A phenylalanine on a surface loop, lying among charged and aromatic neighbours and close to several helices, marks the binding site considered here. The target is the type I-E CRISPR-associated protein Cse2/CasB from Lactobacillaceae, and the binder is a nanobody. All structures and binding outcomes described below are computed rather than measured.

Target sequence: MSPNIAIITNRCILRLYNDGSPNKAALSSLRTSNSVVSKKATAIWPLLFEVMPEKLLSKNGKPTYAEIAIFTSLRAYAVYQQGKENPAFVDIFRKDYDYNSARLFRVLSRLRQDETIREALDRRVEAVLASSNIDFVCRSLIHLIDILKSNQNVTKIDFAHLALDLYDYQFGYEGARRISLRWGQEYFYVNDKVQDK

Starting nanobody: QVKLEESGGGSVQAGGSLRLSCAASGHGVYIEEVGWFRQVPGKEREGVARIDRHRGDTWYADSVRDRFTISQDNAKNTVYLQMNSLKLEDTAIYYCTLEIITEDNPDESIDVWGQGTQVTVSS

Backbone model:
């Protein structure tokens, strides 16, 4: 059976709360790290590499697609969670949310109602959708999360499937375009058009 | 614990349509795939259609392609098999199947089968 990136990511996020309260050191490490290989990311390595199956781990010092995807999504969570009282992630083993509405780009789509940021937000998202460069996309996703945080968004986000998307994104140009199309469909989704009446 | 509820079977004349439903619920489960198998008594079960719940990718057996459509609701709690242009040879017991991963054993997938729904196509 192929390892499930979404399940691994979900387990990593849950482990941030193993002691009944948030692991502040791990969350701080995630927020301040630029990549899984950075010096500041070292504090998260015990949690990350305990959960990840050995076959997904780098054997040559270059991060694997899985390491990049999972770390980036964990970092996005840590940035998003800062300043929030309640954990703002979807637990994929619970059934108390609408899967479509918790997708990152669907949550970003709702910010388009704010005309003061809409044009700038659209430009940032369109740049992501036009890219096939994983490093650019990972950095840009963190900036998009910052926009959500700056607009006091508290909606729970499905970071497990964000990681799965980032994993699938890395399997060639066709994979990147397929994931970008999905993100575009989510971001430009018009709720009134589908759910009126 | 996984609870699986099937509905939508019955009898119809050739050329008609039926829709099968499969609702799955359960605490501590992650459903990867939902699909249908069918079985004519005395023959082996054969796959009919599958949908990857999260990616949305679909697969169809050649015998039903372009006649059957698998889909899921917005909340992804119920999966549907729309069966159009039904033929006599579509008569079978249809089983909803789930491929799941449980929270307690996340390294292993488990197949869960419904009780089966009779579909009968008559001339």

Numbering is sequential along each chain and follows no antibody scheme. Each variant mutates the working design, the best nanobody so far, and is compared with it.

## Variant 1: Ile31Phe + Ile101Leu

Modelled with the target, the Ile31Phe + Ile101Leu variant is seemingly a far weaker binder. In the starting nanobody, Ile31 of CDR1 has no stable contact, while Ile101 of CDR3 rests against target Met1 and Ile7. The variant finds no reliable binding geometry, so neither mutation can be singled out, and neither is kept.

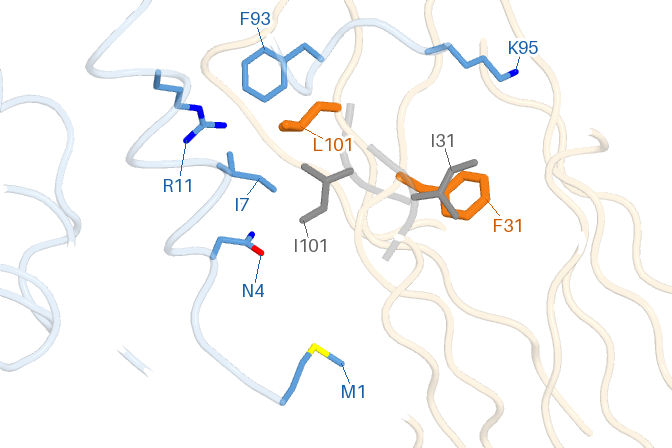
Ile31Phe + Ile101Leu with target Met1, Ile7, Phe93 and Lys95, showing old side chains in gray, new ones in orange and target residues in blue. Each close-up shows one of several predicted models, with close polar atoms joined by dashes; the discussion ignores those that don't recur across predictions.

## Variant 2: Gly28Ala

Given Gly28Ala, the nanobody is predicted to bind much worse. Gly28 of CDR1 forms a backbone-to-backbone hydrogen bond with target Phe93, the loop phenylalanine, whereas the alanine variant cannot be placed with confidence. The pairing may need a backbone conformation that glycine adopts most easily, and glycine stays.

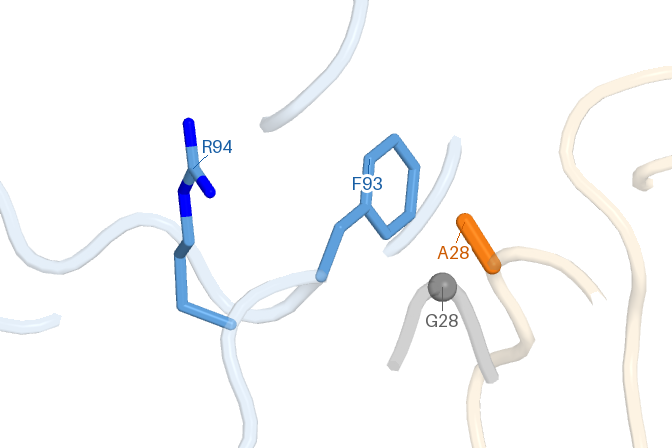
Gly28Ala with target Phe93 and Arg94.

## Variant 3: Gly28Arg

With Gly28Arg, predicted association is disfavored relative to the working design. The arginine forms a salt bridge with target Asp91 and lies against Phe93, but the backbone hydrogen bond disappears, as does one between binder Asn74 and target Asn100. Since arginine fares less badly than alanine, bulk alone is an unlikely explanation. The new contacts apparently cannot replace the backbone pairing, and the mutation is dropped.

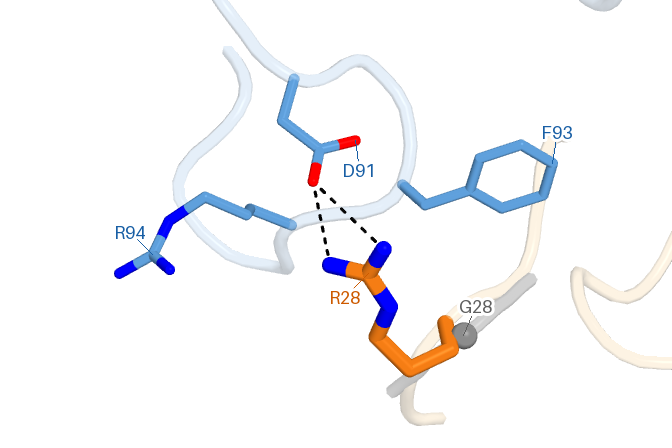
Gly28Arg with target Asp91, Phe93 and Arg94.

## Variant 4: Asp107Trp + Ser109Tyr

Modelling suggests that Asp107Trp + Ser109Tyr severely hinders recognition. Both original CDR3 residues are peripheral: Asp107 grazes target Met1 and Arg11, and Ser109 only Met1. Two large aromatics might disturb the binder loop, but no dependable complex emerges to show how. The pair is discarded.

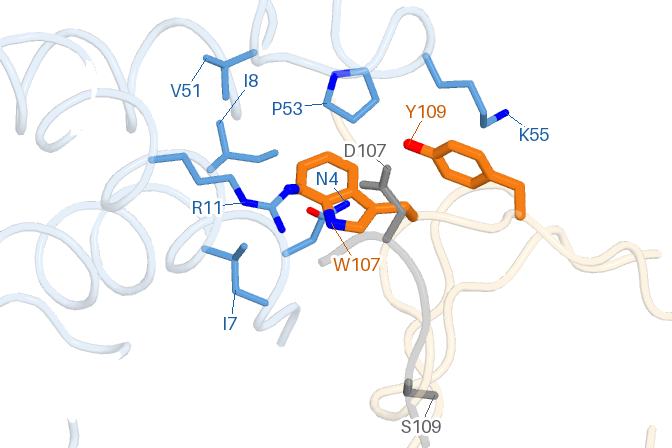
Asp107Trp + Ser109Tyr with target Ile7, Ile8, Arg11, Val51 and Pro53.

## Variant 5: Glu103Gln

Carrying Glu103Gln, the nanobody is expected to bind much like the working design, which is retained. Glu103 of CDR3 forms a salt bridge with target Arg94 but also sits near the negatively charged target Asp91. Neutral glutamine keeps the packing against target Phe93 and gives up both the attraction and the repulsion, which may roughly cancel. Elsewhere, binder Asp57 gains a salt bridge with target Arg178.

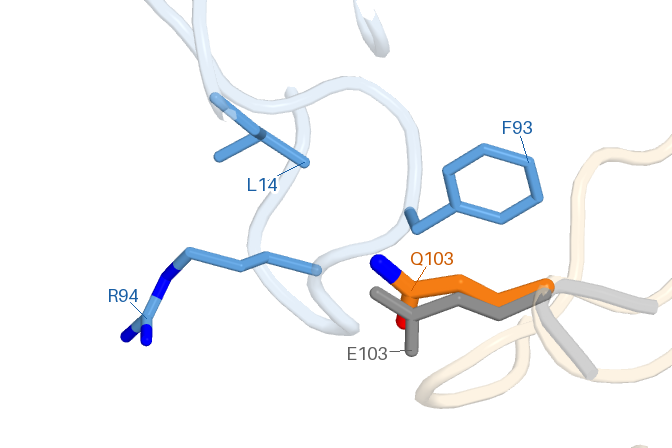
Glu103Gln with target Leu14, Phe93 and Arg94.

## Variant 6: Thr102Trp + Asp107Trp

The modelled Thr102Trp + Asp107Trp variant appears to be a much weaker binder and is set aside. In CDR3, Thr102 originally just brushes target Phe93, and Asp107 is similarly marginal. The double tryptophan yields no trustworthy pose. Its overlap with variant 4 casts suspicion on Asp107Trp, although neither variant isolates that mutation.

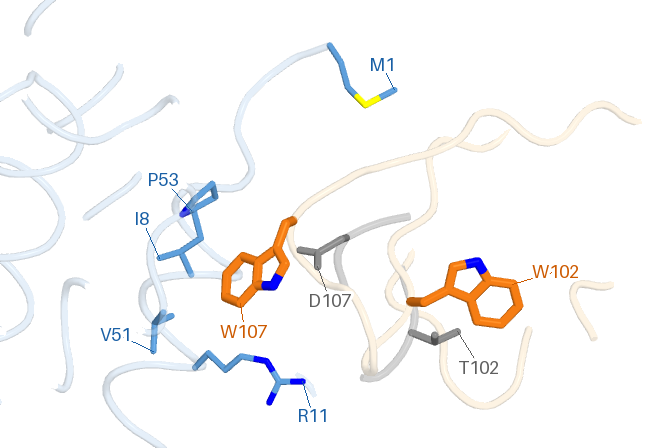
Thr102Trp + Asp107Trp with target Met1, Ile8, Arg11, Val51 and Pro53.

## Variant 7: His27Asp

Given His27Asp, the nanobody is predicted to bind better. His27 of CDR1 makes only glancing contact with target Phe93 and Arg94. Aspartate forms a salt bridge with Arg94, and both packs against target Lys95 and hydrogen-bonds to its backbone. A short, negatively charged side chain plausibly complements this basic stretch of loop. His27Asp enters the working design.

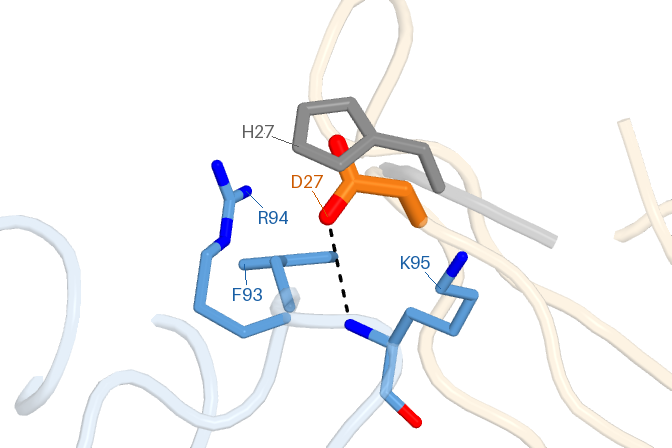
His27Asp with target Phe93, Arg94 and Lys95.

## Variant 8: Tyr30Asp

For the nanobody carrying Tyr30Asp, computed association is strongly disfavored. Tyr30 of CDR1 nestles among target Asn4, Ile7, Ile92, Phe93 and His161, and hydrogen-bonds to that histidine. With aspartate, no well-defined complex is found. The mutation probably strips away packing surface while putting a charge in largely nonpolar surroundings, and it is not adopted.

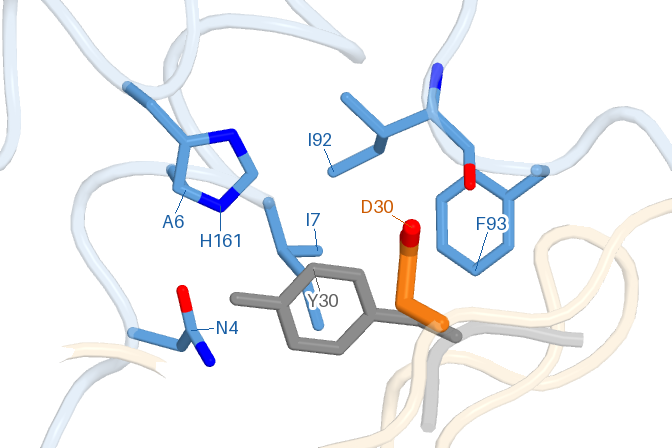
Tyr30Asp laid onto the earlier design's pose, with target Asn4, Ile7, Ile92, Phe93 and His161.

## Variant 9: Val29Asp + Tyr30Trp

The calculations suggest that Val29Asp + Tyr30Trp greatly impairs recognition. Binder Val29 lightly touches target Ile92 and Phe93, beside the tyrosine's pocket, and the variant has no reliable placement. Tryptophan may fit the pocket poorly, or aspartate may be unwelcome near nonpolar side chains; the two effects cannot be separated. The working design is unchanged.

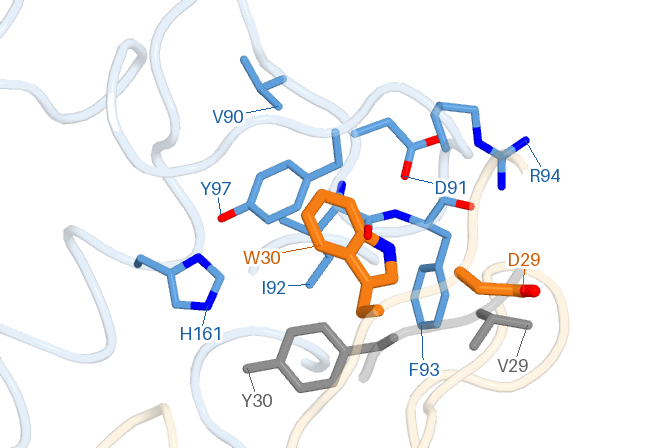
Val29Asp + Tyr30Trp laid onto the earlier design's pose, with target Asp91, Ile92, Phe93 and His161.

## Variant 10: Arg55Leu + Thr102Ser

In the modelled complex, Arg55Leu + Thr102Ser seemingly makes a far weaker binder. Arg55 of CDR2 forms a salt bridge with target Asp168, despite the nearby positive charge of target Arg178. Leucine merely skims these residues and their neighbours, while binder position 102 stays in faint contact with target Phe93.

Binder His54 also trades contacts with target Tyr99 and His161 for ones with Leu164 and Asp165, and binder Asp27 stops packing against target Lys95. The lost salt bridge is a plausible cause, but a contribution from Thr102Ser cannot be excluded. Both mutations are dropped.

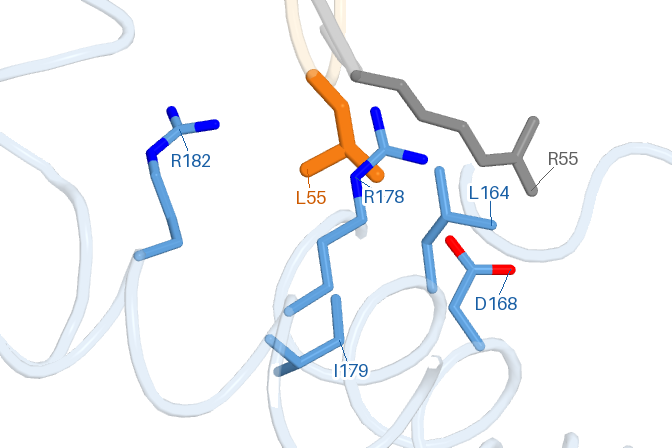
Arg55Leu with target Leu164, Asp168, Arg178, Ile179 and Arg182.

## Variant 11: Glu32Arg + Asp57Asn

Given Glu32Arg + Asp57Asn, the nanobody is expected to bind better. Position 32 of CDR1 hydrogen-bonds to target Asn4 before and after, and position 57 of CDR2 remains barely within reach of target Arg178, so the contacts do not explain the gain. Removing two negative charges and adding a positive one may improve longer-range electrostatics. Both mutations join the working design.

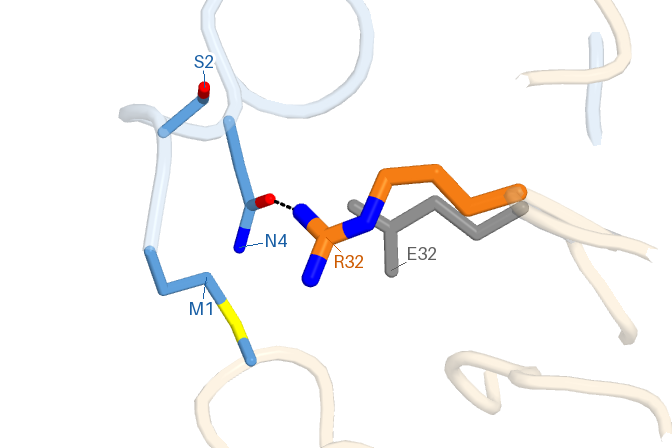
Glu32Arg with target Met1, Ser2 and Asn4.

## Variant 12: Tyr30Ile

With Tyr30Ile, predicted association is heavily disfavored relative to the working design. Isoleucine still packs against target Ile7, Ile92 and Phe93, but loses both the packing and the hydrogen bond with target His161. A new hydrogen bond between binder His54 and target Arg182 does not compensate. Hydrophobicity alone thus seems insufficient where tyrosine offers reach and a polar tip, and tyrosine stays.

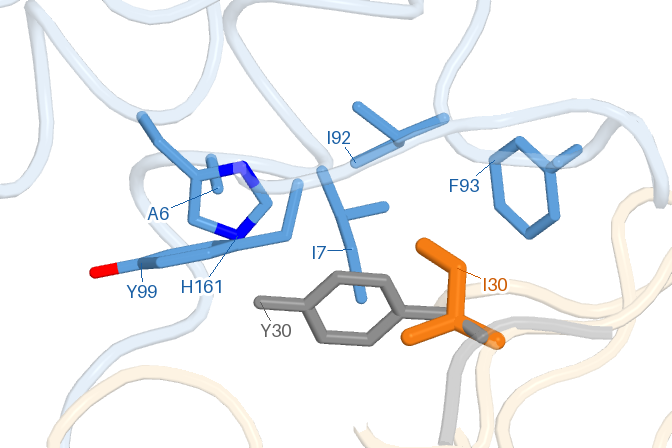
Tyr30Ile with target Ile7, Ile92, Phe93 and His161.

## Variant 13: Pro106Val + Glu108Lys

Modelling suggests that Pro106Val + Glu108Lys leaves recognition about the same. In CDR3, Pro106 leans on target Arg11, whereas valine leans on target Ile7, perhaps an even exchange. Binder position 108 has no lasting contact with either charge, and framework Asn77 gains packing against target Tyr99. The pair is not carried forward.

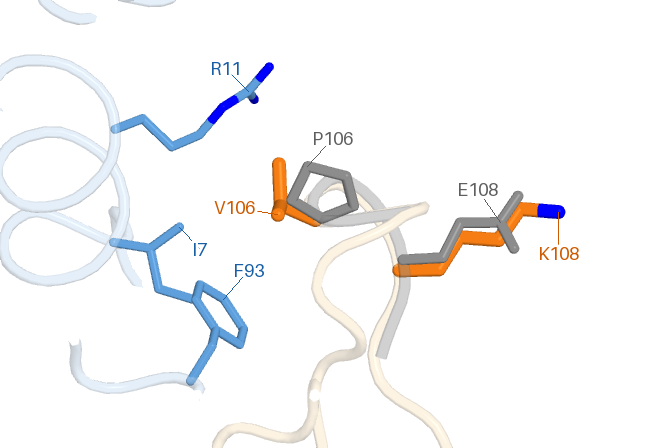
Pro106Val + Glu108Lys with target Ile7, Arg11 and Phe93.

## Variant 14: Asp27Gln + Ile31Phe

Carrying Asp27Gln + Ile31Phe, the nanobody is predicted to bind worse than the working design. Glutamine still lies against target Lys95 but loses the hydrogen bond to its backbone and the salt bridge with target Arg94. Binder position 31 goes from grazing target Tyr99 to packing against Lys95, and framework Asn74 meets target Asn100. The loss is consistent with a useful carboxylate at binder position 27, although Ile31Phe may contribute. Neither mutation is kept.

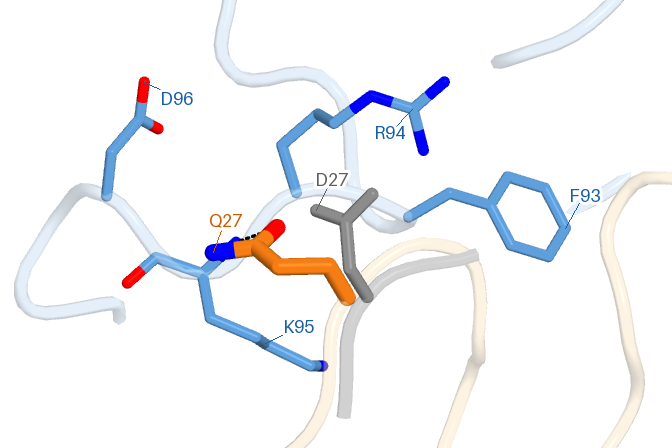
Asp27Gln with target Phe93, Arg94, Lys95 and Asp96.

## Variant 15: Arg53Ile + Ser109Thr

Modelled with the target, the Arg53Ile + Ser109Thr variant is seemingly no different as a binder. Both arginine and isoleucine at CDR2 position 53 rest against target Tyr99, suggesting that this contact depends on aliphatic surface more than charge. Binder position 109 loses its slight contact with target Met1. Framework Asn77 gains packing against target Tyr99 and hydrogen bonds to the backbone of Tyr97 and Tyr99, without net benefit. The working design stands.

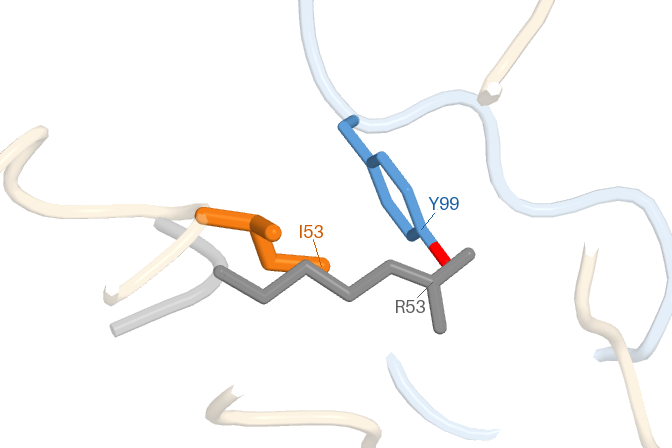
Arg53Ile with target Tyr99.

## Final design

The best design carries His27Asp + Glu32Arg + Asp57Asn. It is predicted to bind far better than the starting nanobody, and its interface is modelled with confidence.

Final sequence: QVKLEESGGGSVQAGGSLRLSCAASGDGVYIREVGWFRQVPGKEREGVARIDRHRGNTWYADSVRDRFTISQDNAKNTVYLQMNSLKLEDTAIYYCTLEIITEDNPDESIDVWGQGTQVTVSS

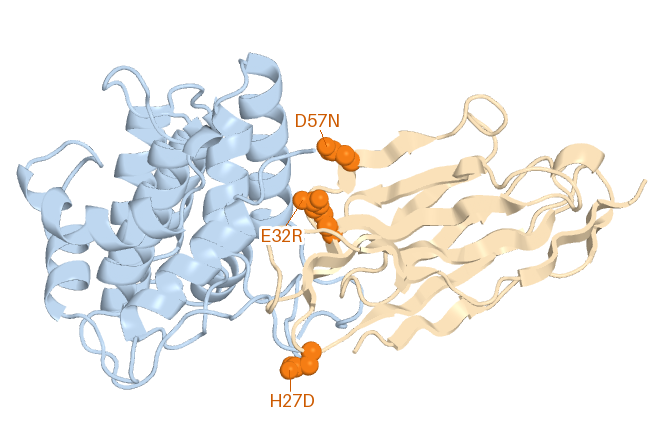
The final complex, with the target in pale blue, the binder in pale orange and the side chains of His27Asp + Glu32Arg + Asp57Asn as orange spheres.

## What the predictions favor

The predictions favor a CDR1 matched to the target loop around Phe93. This means aspartate at binder position 27 for target Arg94 and Lys95, glycine at binder position 28 for backbone pairing, and tyrosine at binder position 30 to span the nonpolar pocket and reach target His161. Binder Arg32 and Asn57 are favored as a pair.

In CDR2, Arg55 appears worth keeping opposite target Asp168, while binder position 53 accepts arginine or isoleucine against target Tyr99. CDR3 supplies packing through Ile101 and tolerates the changes tried at positions 103, 106 and 108. The predictions argue against replacing binder Gly28 or Tyr30 and, on the less direct evidence of paired mutations, against removing the charges at binder positions 27 and 55 or loading the periphery of CDR3 with large aromatics.